# Designing a minibinder for a putative pre-16S rRNA nuclease

The target is a putative pre-16S rRNA nuclease from Chloroflexota.

Target sequence: MRILAVDHGEKRIGLALSDPTATIASPLKVIEHVSRLVDAAQVADVAAQNEVGIIVVGQSYDEDGNPNPAGRRAGRFADELRRLTNIPVVMWDESNSTQIARAARIELGVSRKKRAGHQDQFAAAVILQSYLEEKRNP

Starting binder: DKENKKIVKEILELLERLEKALKKKDSKDDEIKELYEEVGKRFKKIAEFGENPKLIRFWRILEKAYENGSDSEDIIEFLKFIKKELKKLLKK

This is the structural model for those sequences.
């Protein structure tokens, strides 16, 4: 099965997908934000069409450990997504991973010139790689 | 394709009626259910041609959202999204 990661932004939603063995994260695509329901419908459809067994939604926190505004939006998106699909939805903060250095290397490996239009997909790939590495090396 | 465009136009007309019915809030259950059924019948016809499977999947997701009690404003936004995608088919 594959794992899909979602970076739910205000204007764009970045998607990344793992290989069938859930080992390697790759950027997939960017979806333009329309509404929480439409965003969730589009992500649920992508998951269904790609043999996805788990959807990982990026979570973020402030310095006090509470979700920041982006994290709260991501949480509401995840709640809507759970209403539209039976695929498990997991919130994931890449800062929980001991593999943050690997995620940074992925970011550094993407040329700044190539990142125009790719940045949201790359962010989703960082989330996914962080999740995959943590599950391999708990 | 000529038959598909005719069906797409019929769906667009039905979606306009469905959007208006959802905005009224009061005259909803029987009229709205009938409109959902009529739209669904036309999407089934498009599915028989093997065309536009993405739009058919979005329609089914919308139906599930309605059955699950999604807010009318969210449903209306999703209807507008589907109408926009259907209109692209008429330009081709």
């Amino acid at each position: 099965m594959r794992i899909l990661a979602v970076d739910h932004g205000e204007k764009r939603i970045g998607l990344a997908l793992s290989d069938p063995t859930a080992t390697i994260a790759s950027p997939l695509k960017v979806i333009e934000h329309v509404s929480r329901l439409v965003d969730a419908a589009q992500v649920a459809d992508v998951a269904a069409q790609n043999e996805v067994g788990i959807i990982v939604v990026g979570q973020s926190y402030d310095e006090d450990g509470n979700p920041n505004p982006a994290g709260r939006r991501a949480g509401r998106f995840a709640d809507e997504l759970r209403r539209l699909t039976n695929i498990p939805v997991v919130m994931w903060d890449e800062s929980n991973s001991t593999q943050i250095a690997r995620a940074a290397r992925i970011e550094l490996g993407v040329s700044r010139k190539k990142r125009a239009g790719h940045q949201d997909q790359f962010a989703a790939a960082v989330i996914l790689q962080s999740y995959l590495e943590e599950k391999r090396n708990p | 394709d000529k038959e598909n465009k005719k069906i797409v136009k019929e769906i667009l007309e039905l979606l306009e009626r469905l959007e208006k019915a959802l905005k009224k809030k009061d005259s909803k259950d029987d009229e709205i259910k009938e409109l959902y059924e009529e739209v669904g019948k036309r999407f089934k016809k498009i599915a028989e041609f093997g065309e536009n499977p993405k739009l058919i999947r979005f329609w089914r997701i919308l139906e599930k959202a309605y059955e699950n009690g999604s807010d009318s404003e969210d449903i209306i936004e999703f209807l507008k999204f589907i109408k926009k995608e259907l209109k692209k088919l008429l330009k081709k």

All structures and binding effects here are computed predictions that would take experiments to confirm.

## Trial 1: D1S

Serine replaces the aspartate at the binder's N-terminus. The starting design has no reliably modelled position on the target, so D1's contacts are unknown. For the D1S variant, the predicted strength of binding grows. S1 makes no consistent contact with the target, which leaves the gain unexplained. This variant becomes the parent, the design on which further replacements are made.

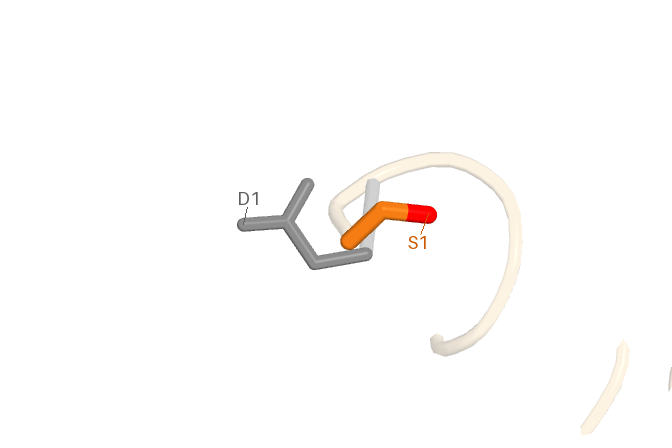
D1S, with the old side chain gray and the new one orange; target residues, blue in close-ups, are too distant to appear here. The close-ups each come from a single predicted structure, whose polar contacts are dashed; a bond that most other predictions lack is treated as absent in the text.

## Trial 2: F81L

In the binder's fourth helix, F81 rests against target V38, and leucine takes its place. In predicted binding, the advantage goes to the parent by a wide margin. The variant cannot be placed on the target with confidence. Leucine is also hydrophobic, but it may lack the ring's reach.

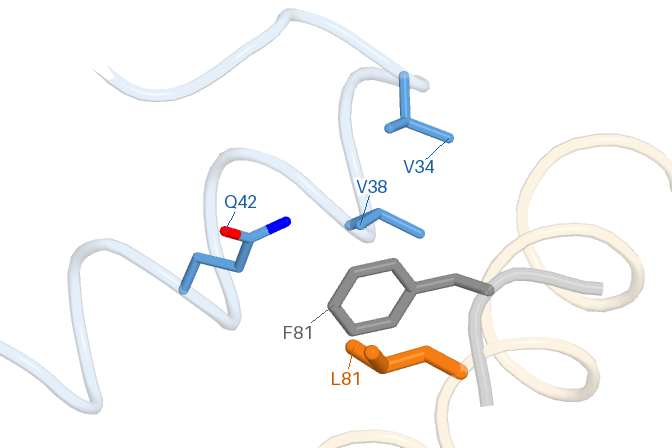
F81L beside target V34, V38 and Q42.

## Trial 3: F81I

The same phenylalanine, against target V38, now becomes isoleucine. Relative to the parent, F81I makes the modelled interaction much weaker. No dependable binding arrangement emerges. With both aliphatic side chains falling short, the site probably favors a broad aromatic surface.

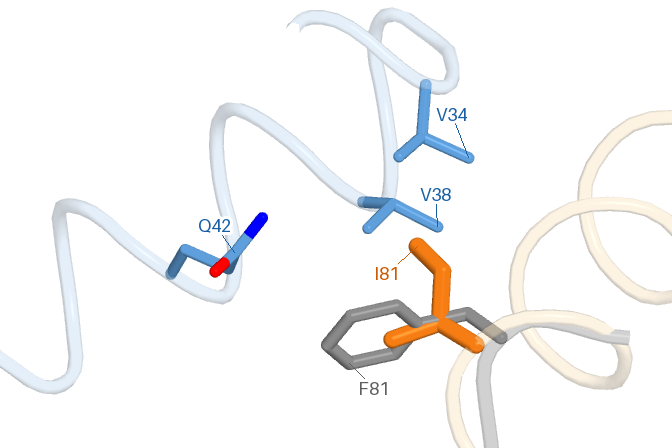
F81I overlaid on the parent's pose, with target V34, V38 and Q42.

## Trial 4: F58L

Leucine replaces F58, which sits in the binder's third helix and touches target Q42 and D45. The binder bearing F58L is predicted to far outperform the parent, and becomes the new parent.

L58 nestles against target A41 and Q42. Elsewhere, binder I61 gains contact with target D45, and binder F81 with target V34. Removing a bulky ring may let both binder helices settle more snugly onto the target.

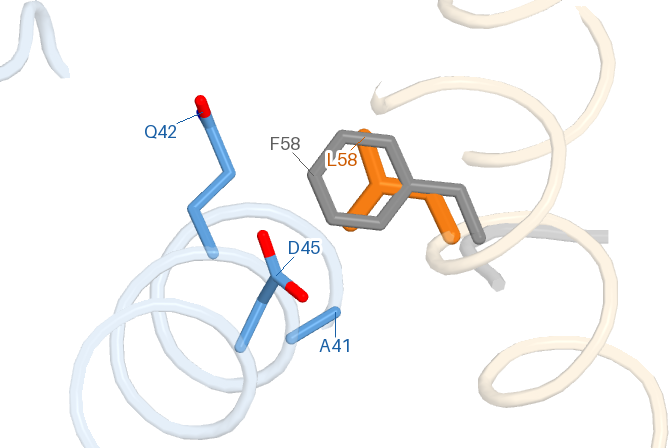
F58L with target A41, Q42 and D45.

## Trial 5: A65N

Further along the binder's third helix, A65 meets target L37 and is changed to asparagine. For this variant, computed binding strength shrinks sharply, and its placement becomes uncertain. A larger, polar amide is probably a poor substitute for a methyl group beside a leucine.

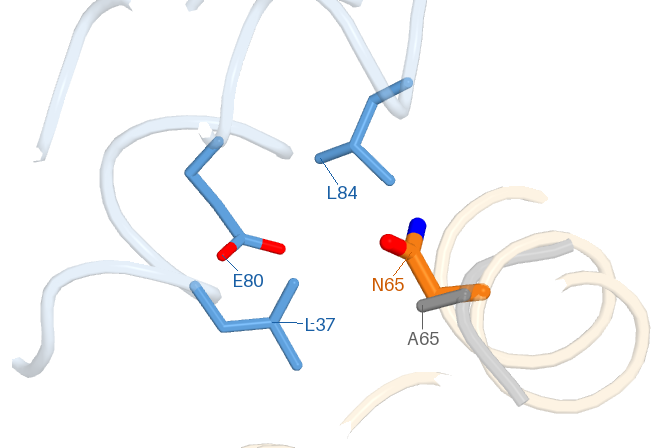
A65N overlaid on the parent's pose, near target L37, E80 and L84.

## Trial 6: R57Q

Glutamine replaces the binder's R57, a third-helix residue that lies along target D45 and Q49 and forms a salt bridge with D45. Between R57Q and the parent, predicted binding heavily favors the parent. The variant has no well-defined bound position. Shorter and neutral, glutamine cannot keep the salt bridge, a likely cause of the loss.

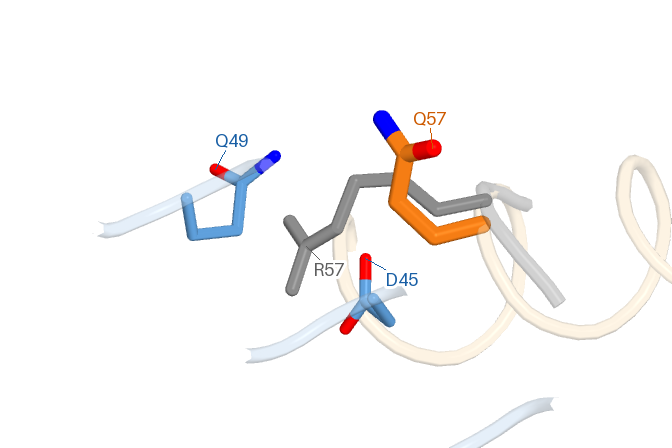
R57Q superimposed on the parent's pose, with target D45 and Q49.

## Trial 7: F81L

Leucine is tried again at binder position 81, now in a parent that carries L58 and whose F81 touches target V34, V38 and Q42. The replacement makes the predicted interaction far weaker, leaving no trustworthy model of the complex. The ring seems to matter in this background too, perhaps because it spans the neighboring valines.

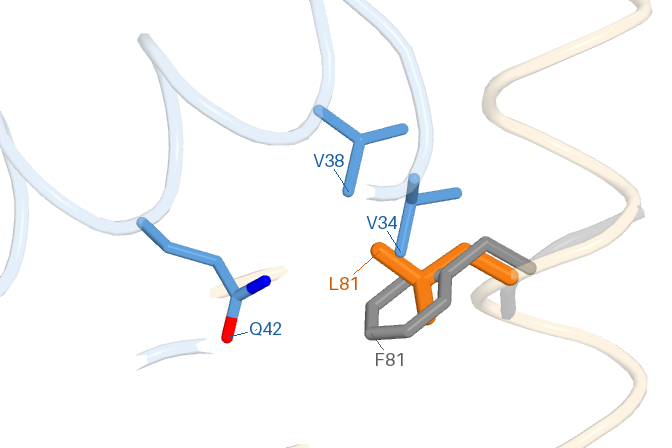
F81L overlaid on the parent's pose, beside target V34, V38 and Q42.

## Trial 8: K64L

K64, in the binder's third helix, donates a hydrogen bond to the backbone of target L84. With leucine in its place, the binder is expected to perform like the parent. L64 leans against target L84, so nonpolar contact may compensate for the lost bond. The parent keeps its lysine.

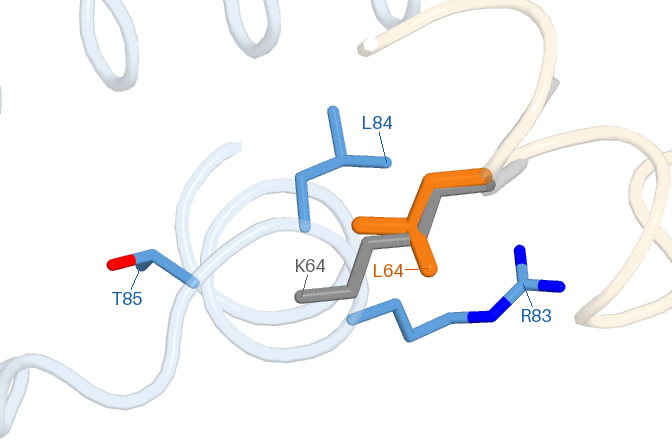
K64L with target R83, L84 and T85.

## Trial 9: F78L

Leucine replaces F78, which extends from the binder's fourth helix to target L37, V38 and A41. For the F78L variant, predicted binding strength drops steeply, and no clear binding mode remains. The smaller side chain probably leaves this hydrophobic patch poorly covered.

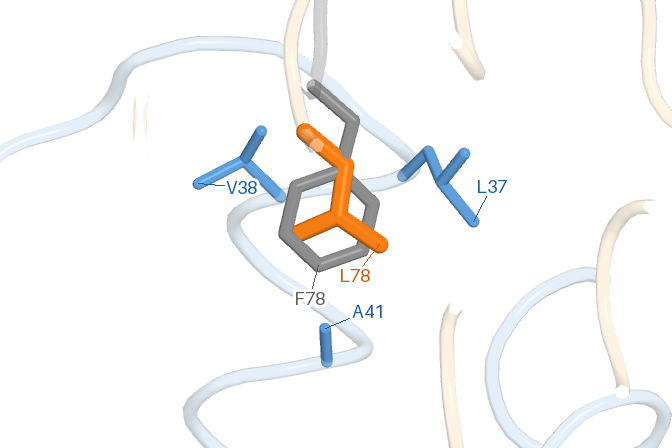
F78L against target L37, V38 and A41.

## Trial 10: I61V

The binder's I61, in the third helix, contacts target A41, D45 and L84. Valine shortens it by one carbon. In computed binding, the parent holds a large advantage. The variant's contacts cannot be assigned reliably, but the result suggests that this position needs enough length to reach across those target residues.

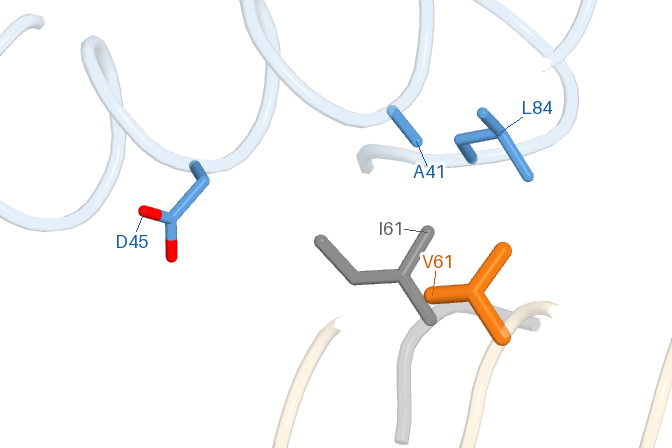
I61V among target A41, D45 and L84.

## Trial 11: S70P

Proline replaces S70, a binder loop residue that only grazes target L37 and E80. Relative to the parent, S70P makes the predicted interaction much weaker, and the docking is uncertain. Such light contacts hardly explain the loss. Proline's restricted backbone may distort the loop joining the binder's third and fourth helices.

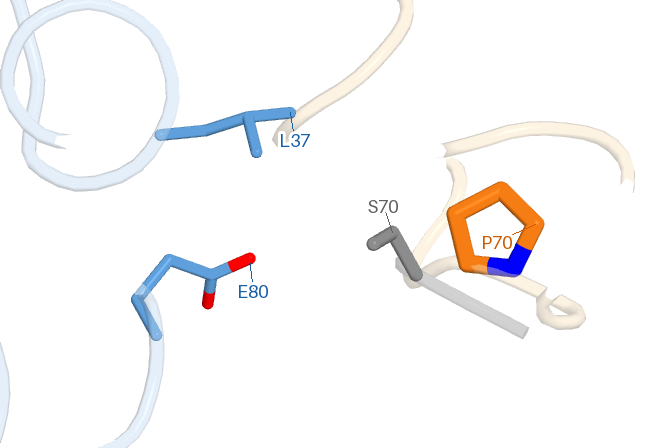
S70P laid over the parent's pose, near target L37 and E80.

## Trial 12: L58V

Binder L58, seated against target A41 and Q42, becomes valine. The binder bearing L58V is predicted to fall far short of the parent, with no convincing fit to the target. Smaller is therefore not always favored here. Phenylalanine may be too bulky, while valine may be too short and is less suited to a helix than leucine.

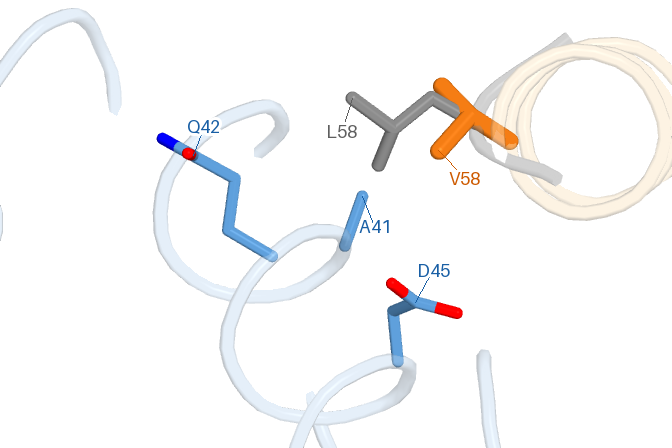
L58V beside target A41, Q42 and D45.

## Trial 13: R57N

Asparagine replaces binder R57, which pairs with target D45 and touches Q49. For this variant, modelled binding strength shrinks greatly. N57 forms a hydrogen bond to target D45, but the salt bridge and the packing along D45 and Q49 are gone. A neutral hydrogen bond apparently cannot make up for them.

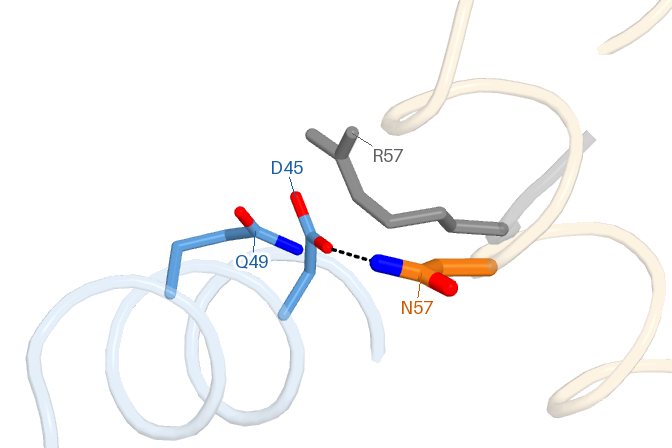
R57N with target D45 and Q49.

## Trial 14: R57V

The same arginine, the partner of target D45, is now exchanged for nonpolar valine. The predicted advantage lies firmly with the parent, and the variant finds no reliable position. Together with glutamine and asparagine, this points to a need for arginine's charge, its length or both.

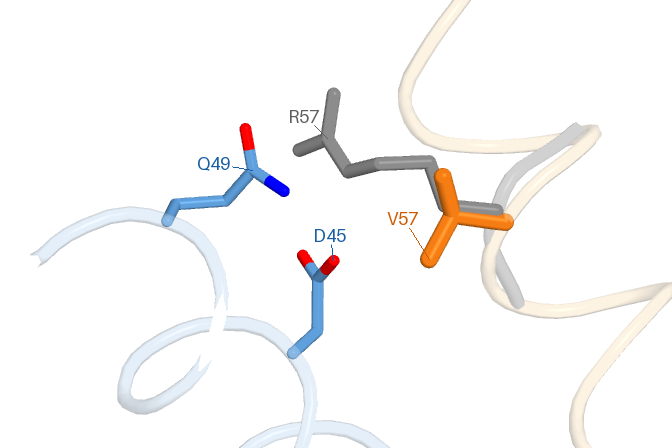
R57V overlaid on the parent's pose, with target D45 and Q49.

## Trial 15: I61Y

Tyrosine replaces binder I61, which touches target A41, D45 and L84. Relative to the parent, I61Y makes the predicted interaction stronger, and it is carried forward.

Y61 keeps those contacts, reaches target A44 and forms a hydrogen bond to its backbone. The ring likely fills the space more fully, while its hydroxyl finds a polar partner.

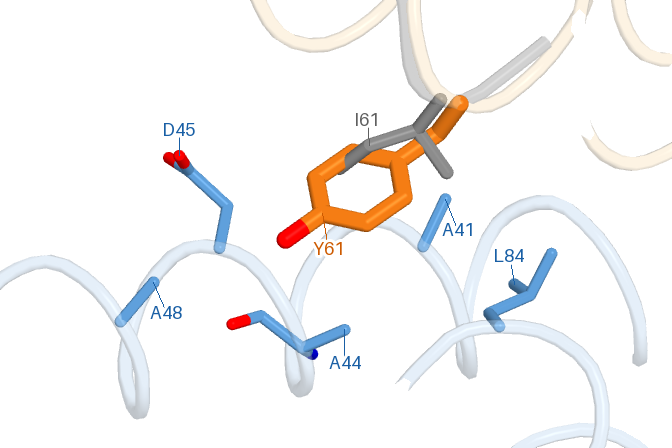
I61Y among target A41, A44, D45, A48 and L84.

## Trial 16: N68R

N68, in the binder's third helix, shares hydrogen bonds with target R83 that involve each residue's backbone. With arginine there, the binder underperforms the parent in predicted binding. R68 presses against target R83, bringing positive charges together, and binder L58 loses contact with target Q42. Repulsion and the missing hydrogen bonds plausibly account for the decline.

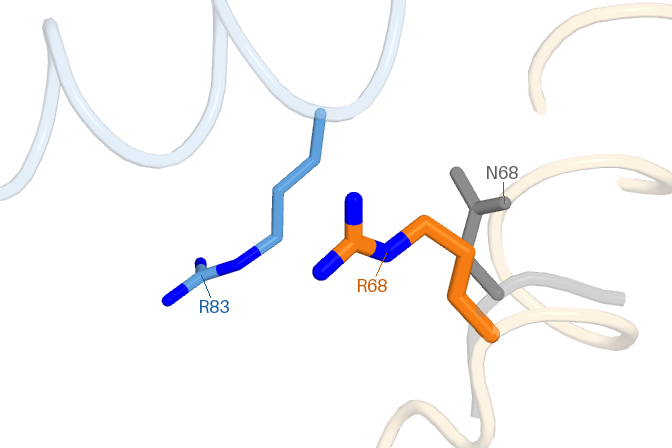
N68R next to target R83.

## Trial 17: F78W

Tryptophan replaces binder F78 on the patch formed by target L37, V38 and A41. For the F78W variant, expected binding strength falls a long way, and the bound arrangement is unresolved. Since smaller leucine also fares poorly, the space seems closely matched to phenylalanine.

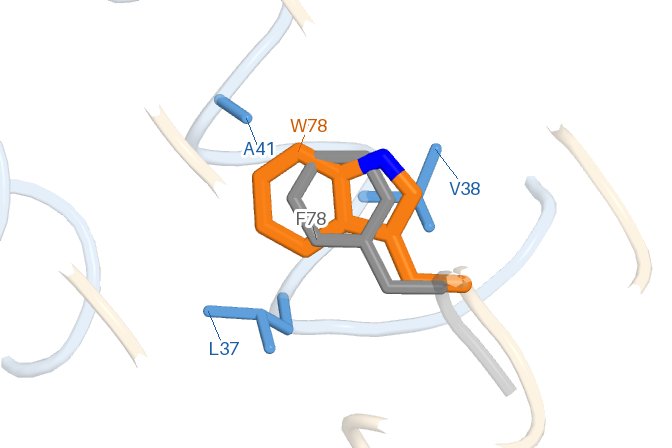
F78W with target L37, V38 and A41.

## Trial 18: Y61Q

Glutamine replaces binder Y61, which contacts target A41, A44, D45 and L84 and hydrogen-bonds to the A44 backbone. Predicted binding gives the parent a large advantage. Q61 retains only the contact with target A41. A flexible amide apparently cannot stand in for the nonpolar bulk of tyrosine or isoleucine.

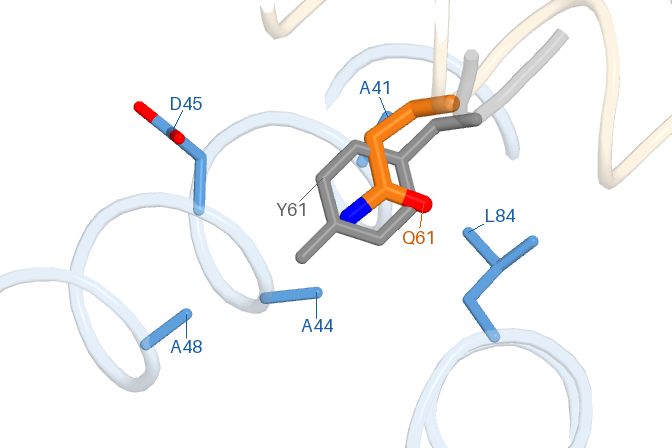
Y61Q among target A41, A44, D45, A48 and L84.

## The resulting design

The best design carries D1S, F58L and I61Y. It is predicted to bind far better than the start, with a confidently modelled interface.

Final binder: SKENKKIVKEILELLERLEKALKKKDSKDDEIKELYEEVGKRFKKIAEFGENPKLIRLWRYLEKAYENGSDSEDIIEFLKFIKKELKKLLKK

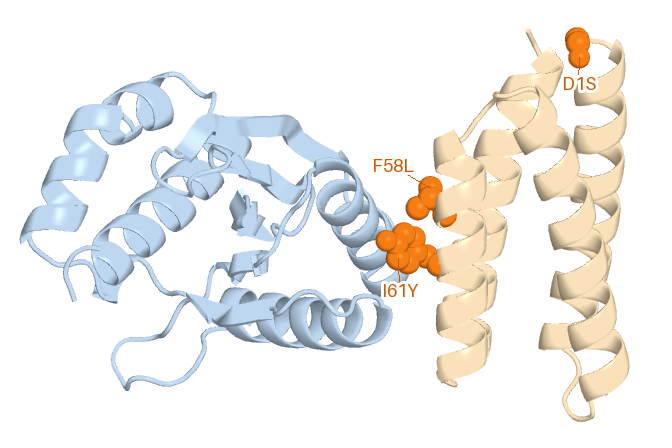
The whole final complex, with the target pale blue, the binder pale orange and side chains that differ from the start as orange spheres.

## What this target wants from a binder

The predictions favor a closely fitted hydrophobic center, presented by the binder's third and fourth helices. Binder F78 covers target L37, V38 and A41, while binder F81 covers target V34 and V38. Binder position 58 does best with medium-sized leucine, and position 61 with tyrosine, which combines broad packing with a hydrogen bond to the backbone of target A44. Small, nonpolar alanine suits binder position 65, opposite target L37.

Around that center, the models favor a long, positive arginine at binder position 57 to pair with target D45, and a neutral hydrogen-bonding asparagine at 68 beside target R83. Binder K54 hydrogen-bonds to target Q42, though no trial tests its importance. Binder position 64 accepts either lysine or leucine against target L84.

On the binder, the predictions argue against aliphatic substitutes for either phenylalanine, extra bulk at 58 or 78, valine at 58 or 61, and polar amides at 61 or 65. They also disfavor a shorter, neutral residue at 57, proline in the loop at 70, and a positive charge at 68 facing target R83.